The starting design was a 66-residue helical minibinder against a nuclear transport factor 2 family protein from an unclassified Sphingomonas. A structure prediction model supplied the structures and judged each change in binding, and nothing was measured in the lab.

Target sequence, possibly one domain of the protein: MRFTSATTVMLFLASSTAWAKPPSIEAQLIDREKQSWAAWQGQDVAFWKRHLSTDHVEIDGPNGPQDRDYVINGVANRKCSVASYNLGSFTFRQLGPDAGMLVYRATQEFACGDKHIPNSGWVTSLYQRRGGRWLNVLFEHLLIPPPKPAEPAKG

Starting binder sequence: RLFIDFDLTDEQIDAFAALLERARDGSFDDEEIMAETEQIAGGDPEKAQKMYDYVKSYIQAYRPEQ

Here is the predicted structure of the unmutated complex.
């Protein structure tokens, strides 16, 4: 009578993970917005089908409200390339636990054959979390003058 | 994302891009813009209206303060 309990030393492979903090909602939505511009440039239709809510509203400059299919068709059928784009001046406003708004400046240049068409504008982009996923529910682009071209380097 | 070639043929895109370049670099009156967008749209009035509205906004963005 009386075993000292046999100590089975189980080697726990304890990865002490220093958990990286989850990104803020602001950081998540800015990252999602940047991904959307890459998907716009790359004509990634599958991304856009996942990104847009079924009731998405697109306001494309002066062209009044457009829907989700307008955006997806535009991505799929765009014949001009997006040669470059730049995003900056982001602001974020949380509208609720599952809703956020981004406002930022976007510039881009289309290449259409030998023609180059710059545009620049302020973007308002709204997100709503539905079923655990952030979906884009509104995108609006208000045209403003593009920046003046940089002077070429003296060569 | 300010789409300019929605439902346009390659020829229509070329003409529209040229119109926007001229509008950026010069002045147009409304009659000229309407006539050119109607011609580029090939008789599609909804497309012509979208194109006209885009050109007007593009010119307004470039218009010097007067």

The binder's N-terminal loop lay against a largely aromatic part of the target. Binder Arg1 rested among target Trp37, Trp40, Trp48 and Phe139, and binder Leu2, Phe3 and Ile4 extended this nonpolar contact. The first helix ran past target Lys79, Cys112, Lys115 and Ile117, while the third met target loops around Pro62, Pro118 and Pro146. This design served as the initial reference, meaning the best design so far, on which each trial was built and against which it was compared.

Trial 1 changed binder Ala17 to Leu, and computed binding went down. The alanine, in the first helix, had faced target Lys115 and Ile117. Leucine may have been too long for that space, but the variant could not be placed reliably enough to tell.

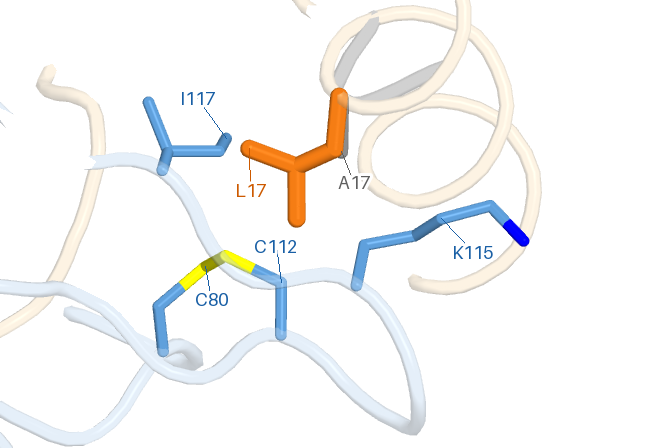
Binder Ala17 to Leu, overlaid on the reference pose near target Cys112, Lys115 and Ile117, with the old side chain gray, the new one orange and target residues blue. These views use one predicted model apiece and draw its polar contacts as dashes; the description keeps to bonds found in a majority of the models.

Trial 2 combined binder Phe3 to Tyr, Ala18 to Val, Tyr54 to Gln and Tyr62 to Asn, and came out behind in the prediction. Binder Phe3 had lain against target Trp40 and Gly74, and the two tyrosines against target Pro62 and Pro146, whereas binder Ala18 only grazed target Lys115. Aromatic rings stack well on proline, so their loss was a plausible cost, although the new pose was uncertain and no change was isolated.

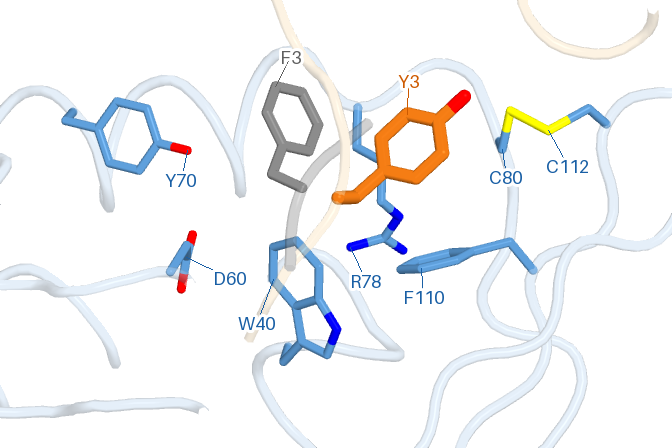
Binder Phe3 to Tyr, with target Trp40, Asp60, Tyr70 and Phe110.

In trial 3, binder Phe3 to Val, Ala18 to Phe, Arg24 to Ala and Ser57 to Glu were together disfavored by the calculation. No dependable pose emerged. Valine would cover less of target Trp40 than phenylalanine had, and glutamate would put a charge where serine had met target Pro62. Binder positions 18 and 24 had made only marginal contact.

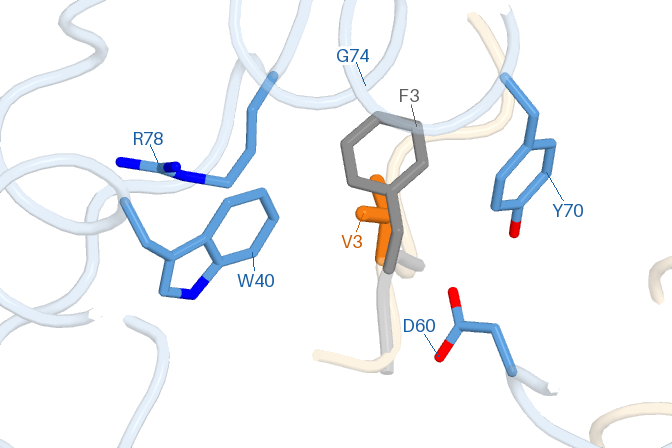
Binder Phe3 to Val, beside target Trp40, Tyr70 and Gly74.

Trial 4, with binder Phe3 to Ser, Ala17 to Leu and Glu21 to Ala, was expected to reduce affinity. It removed the ring beside target Trp40 and shortened a side chain resting on target Lys115, and its placement was unresolved. Since the leucine had already been disfavored alone, the effect of the other two changes remained unknown.

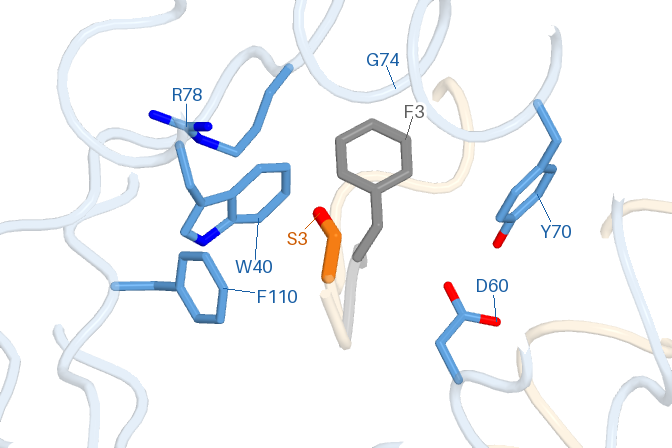
Binder Phe3 to Ser, with target Trp40, Asp60 and Gly74.

Trial 5 changed only binder Arg1 to Leu and came out behind in the prediction. Besides lying among the target's aromatic rings, the arginine had hydrogen-bonded to target Ser36 and made a backbone hydrogen bond with target Glu58. The variant's contacts could not be trusted, but the result suggested that nonpolar bulk alone did not satisfy this site.

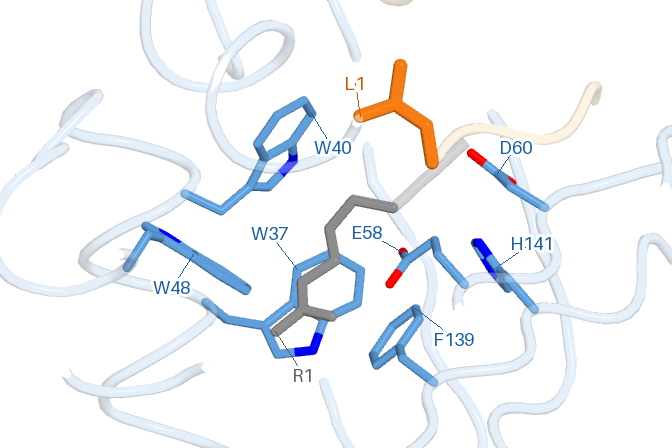
Binder Arg1 to Leu, among target Trp37, Trp40, Trp48, Glu58 and Phe139.

With binder Ala17 to Gly in trial 6, computed binding went down. The model settled on no clear arrangement. Glycine lacks the methyl group that had touched target Lys115 and Ile117, and it also tends to destabilize helices, so either effect could have contributed.

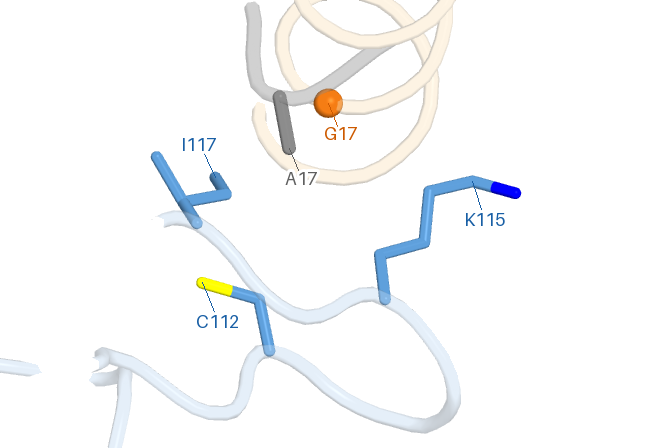
Binder Ala17 to Gly, facing target Cys112, Lys115 and Ile117.

Trial 7 changed binder Ala17 to Gln, which the calculation disfavored. The pose was again doubtful. Taken with leucine and glycine, the result suggested that the spot against target Lys115 and Ile117 needed some nonpolar contact but had little room for a long side chain.

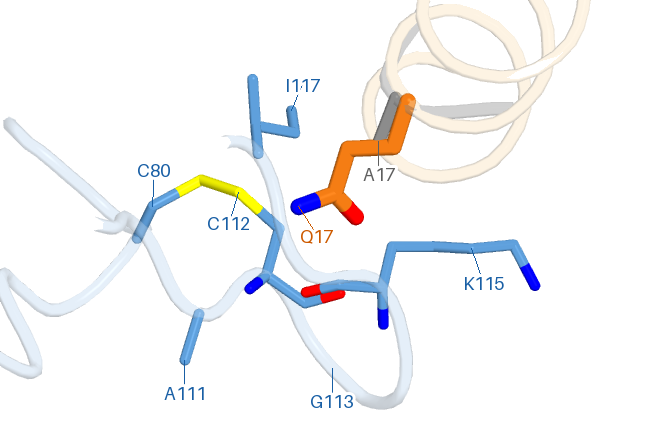
Binder Ala17 to Gln, overlaid on the reference pose near target Cys112, Lys115 and Ile117.

Binder Arg1 to Asn, in trial 8, was expected to reduce affinity. Asparagine can form hydrogen bonds, but it lacks the reach and the flat, positive end group that suit arginine to tryptophan rings and a nearby acid. With no reliable structure this remained an inference, though it also fitted the leucine result.

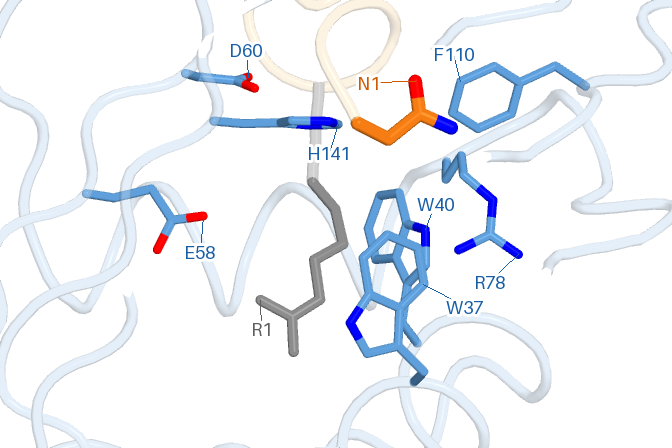
Binder Arg1 to Asn, overlaid on the reference pose with target Trp37, Trp40, Glu58 and Asp60.

Trial 9 changed binder Glu21 to Leu, and computed binding went up. Glutamate had rested on target Lys115 without a salt bridge, whereas leucine reached both that residue and target Ile117. The lysine's hydrocarbon stem and the isoleucine probably acted as one nonpolar patch. Elsewhere, binder Asp14 gained a salt bridge to target Lys115, while some contacts lapsed, including that of binder Leu20 with target Ile117. This variant became the reference.

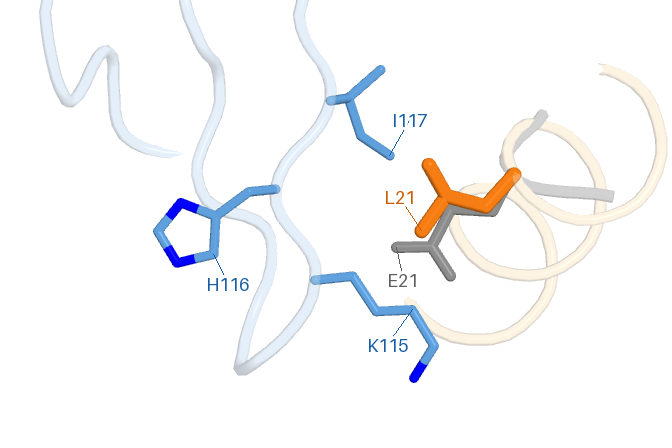
Binder Glu21 to Leu, beside target Lys115, His116 and Ile117.

Trial 10 combined binder Ile4 to Leu, Leu21 to His, Arg24 to Gly and Ala61 to Met, and fell far behind in the prediction. No trustworthy complex was obtained. The more polar histidine may have undone the packing on target Lys115 and Ile117, glycine may have loosened the first helix, and methionine may have crowded target Leu143 and Ile144. Binder Ile4 had held no steady contact in this reference.

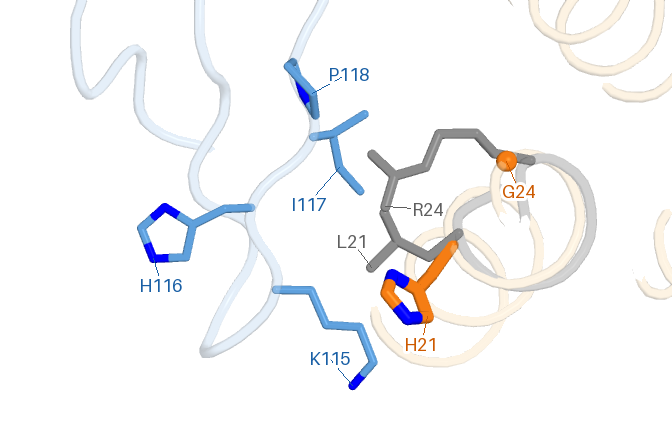
Binder Leu21 to His and Arg24 to Gly, overlaid on the reference pose along target Lys115 through Pro118.

In trial 11, binder Asp5 to Gln, Asp53 to Asn, Tyr54 to Phe and Glu65 to Gln were favored by the calculation. Binder Asn53 kept the aspartate's contact with target Pro62 and added a hydrogen bond to target Asn63, while the other three new side chains only brushed the target. Binder Arg1 also gained a salt bridge to target Glu58, and binder Lys50 a backbone hydrogen bond with target Asn63. These polar contacts or the removal of three negative charges might have helped, but no single change could be credited. All four were carried forward.

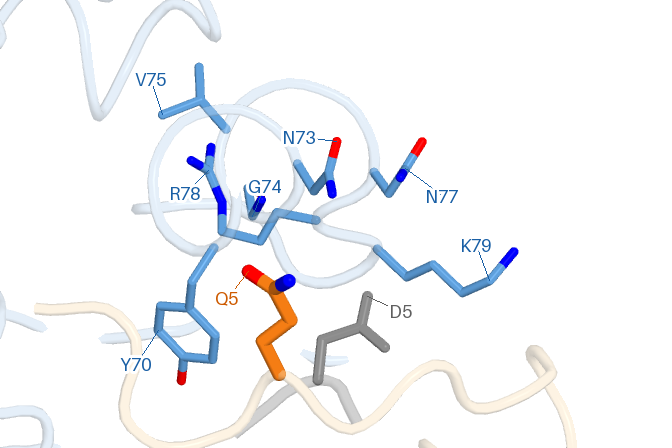
Binder Asp5 to Gln, near target Tyr70, Gly74, Arg78 and Lys79.

Trial 12 introduced binder Leu2 to Tyr, Asp14 to Tyr, Pro64 to Phe and Gln66 to Val, and computed binding dropped sharply. Binder Leu2 had made a backbone hydrogen bond with target Asp60, and binder Asp14 a salt bridge with target Lys115, while the two tail residues had no lasting contacts. Crowding at position 2 and loss of the charge pair were possible causes, which the uncertain pose could not distinguish.

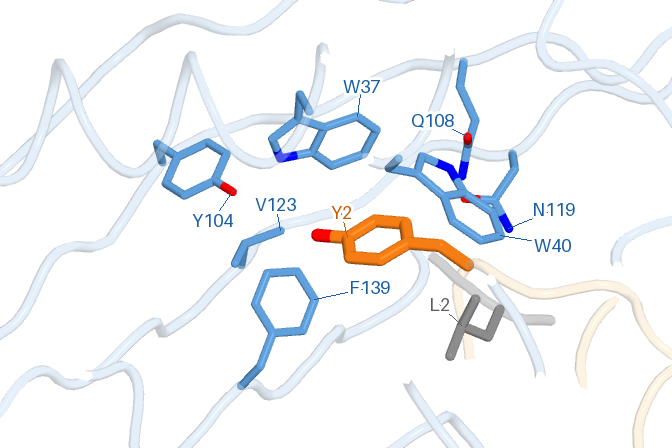
Binder Leu2 to Tyr, with target Trp37, Trp40, Gln108, Asn119 and Phe139.

Binder Ser57 to Gln, in trial 13, left predicted binding about level. The longer side chain kept the contact with target Pro62 and also reached target Gly61 and Leu143. Touching more of the target brought no evident advantage, and the reference kept its serine.

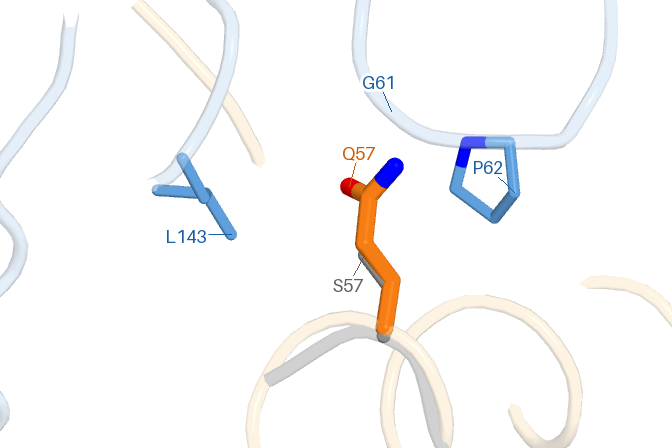
Binder Ser57 to Gln, beside target Gly61, Pro62 and Leu143.

Trial 14 combined binder Arg1 to Lys, Gln5 to Phe, Leu21 to Phe and Ser27 to Gln, and was disfavored by the calculation. Lysine stayed among the aromatic rings but had a backbone hydrogen bond with target Glu58 in place of the salt bridge. Binder Phe5 gained contact with target Cys80, Phe110 and Ile117, binder Phe21 kept the leucine's partners, and position 27 stayed off the interface. However, the binder shifted, and its Asp10 lost a salt bridge to target Lys79. The lost charge pairs may have outweighed the added packing.

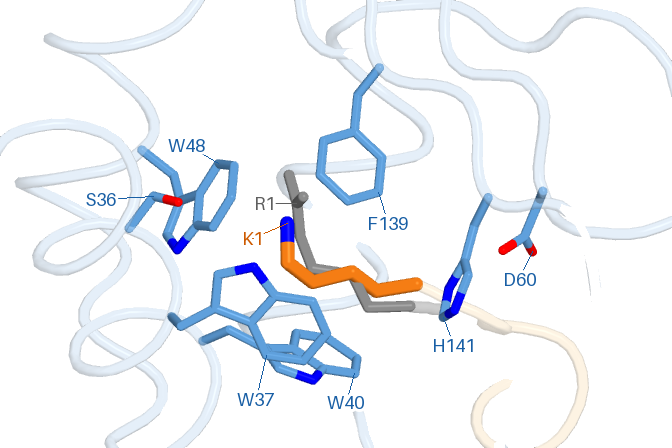
Binder Arg1 to Lys, among target Trp37, Trp40, Trp48 and Phe139.

In trial 15, binder Ile4 to Phe, Arg63 to Gln and Pro64 to Asp made little difference to computed binding. Isoleucine had touched target Cys80 and Phe110, and phenylalanine touched target Cys80 and Cys112, perhaps an even exchange. The two tail positions had no steady contact before or after. None of these changes was kept.

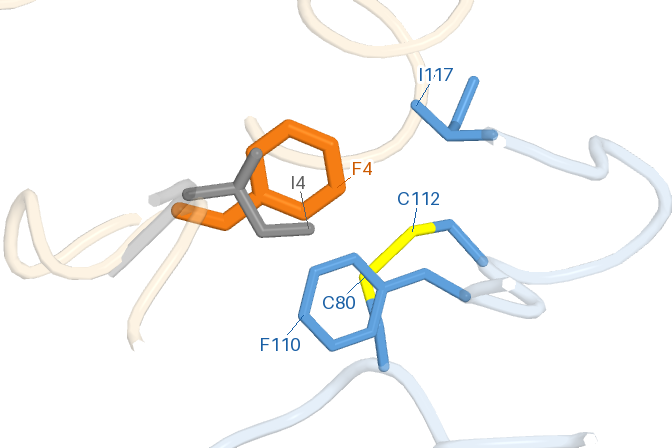
Binder Ile4 to Phe, with target Cys80, Phe110, Cys112 and Ile117.

Trial 16 changed binder Gln5 to Asp, Ala17 to Val and Gln39 to Lys, and came out ahead in the prediction. Where glutamine had only skimmed target Gly74, the restored aspartate lay against target Arg78 and hydrogen-bonded to the backbone of target Lys79. Valine met target Cys112, Lys115 and Ile117, as alanine had, and may have filled the space without the length of leucine or glutamine. Binder position 39 made no steady contact, and binder Leu2 lost its backbone hydrogen bond with target Asp60. The three changes could not be separated, and all entered the reference.

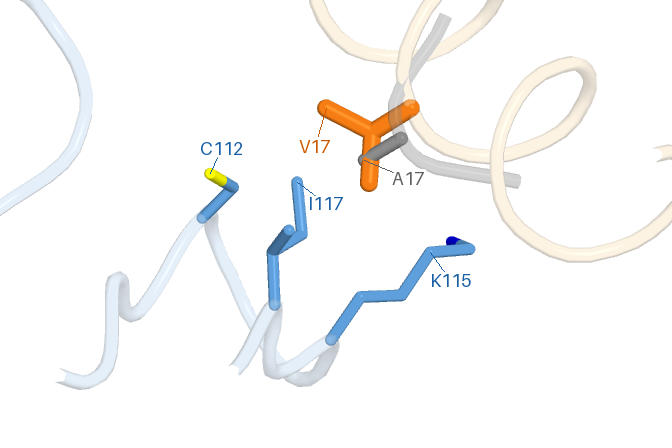
Binder Ala17 to Val, facing target Cys112, Lys115 and Ile117.

Binder Leu8 to Met, in trial 17, was expected to reduce affinity. Leucine had scarcely reached target Lys79, whereas methionine made a backbone hydrogen bond with it, and binder Tyr58 gained packing against target Pro118. These contacts did not explain the decline, and leucine was retained.

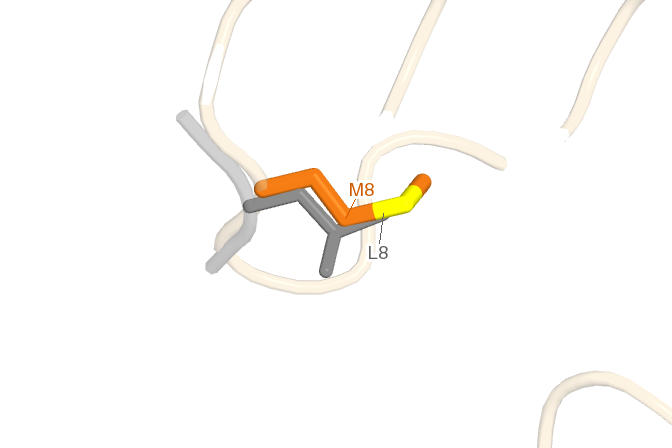
Binder Leu8 to Met, with no target residue close enough to be drawn.

The best design overall came from trial 16 and stood far ahead of the start in the prediction, with a confidently modelled interface. It carried binder Ala17 to Val, Glu21 to Leu, Gln39 to Lys, Asp53 to Asn, Tyr54 to Phe and Glu65 to Gln.

Final binder sequence: RLFIDFDLTDEQIDAFVALLLRARDGSFDDEEIMAETEKIAGGDPEKAQKMYNFVKSYIQAYRPQQ

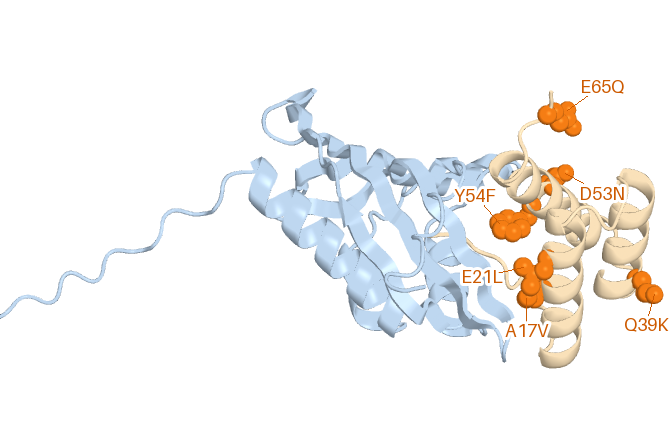
The final complex, with the target pale blue, the binder pale orange and the side chains that differ from the start as orange spheres.

The predictions favored a binder anchored by its N-terminal loop. Position 1 called for arginine, lying among target Trp40, Trp48 and Phe139 and pairing with target Glu58. Nonpolar binder Leu2, Phe3 and Ile4 covered the adjoining surface, including target Trp40, Tyr70, Cys80, Phe110 and Leu143, and binder Asp5 met target Arg78 and Lys79. In the first helix, the calculation preferred a compact nonpolar residue at 17 and leucine at 21 against target Lys115 and Ile117, the leucine being the only gain shown by a single change. In the third helix, the favored design had an amide at 53 bonded to target Asn63, small residues at 57 and 61, and tyrosines at 58 and 62 bonded to the backbone of target Pro118, although glutamine was tolerated at 57.

The predictions argued against leucine or asparagine at binder position 1, glycine or a long side chain at 17, and methionine at 8. Replacing binder Leu2, Phe3 or Asp14, or putting lysine at 1 or a ring at 21, was disfavored only alongside other changes, so those cautions were less certain.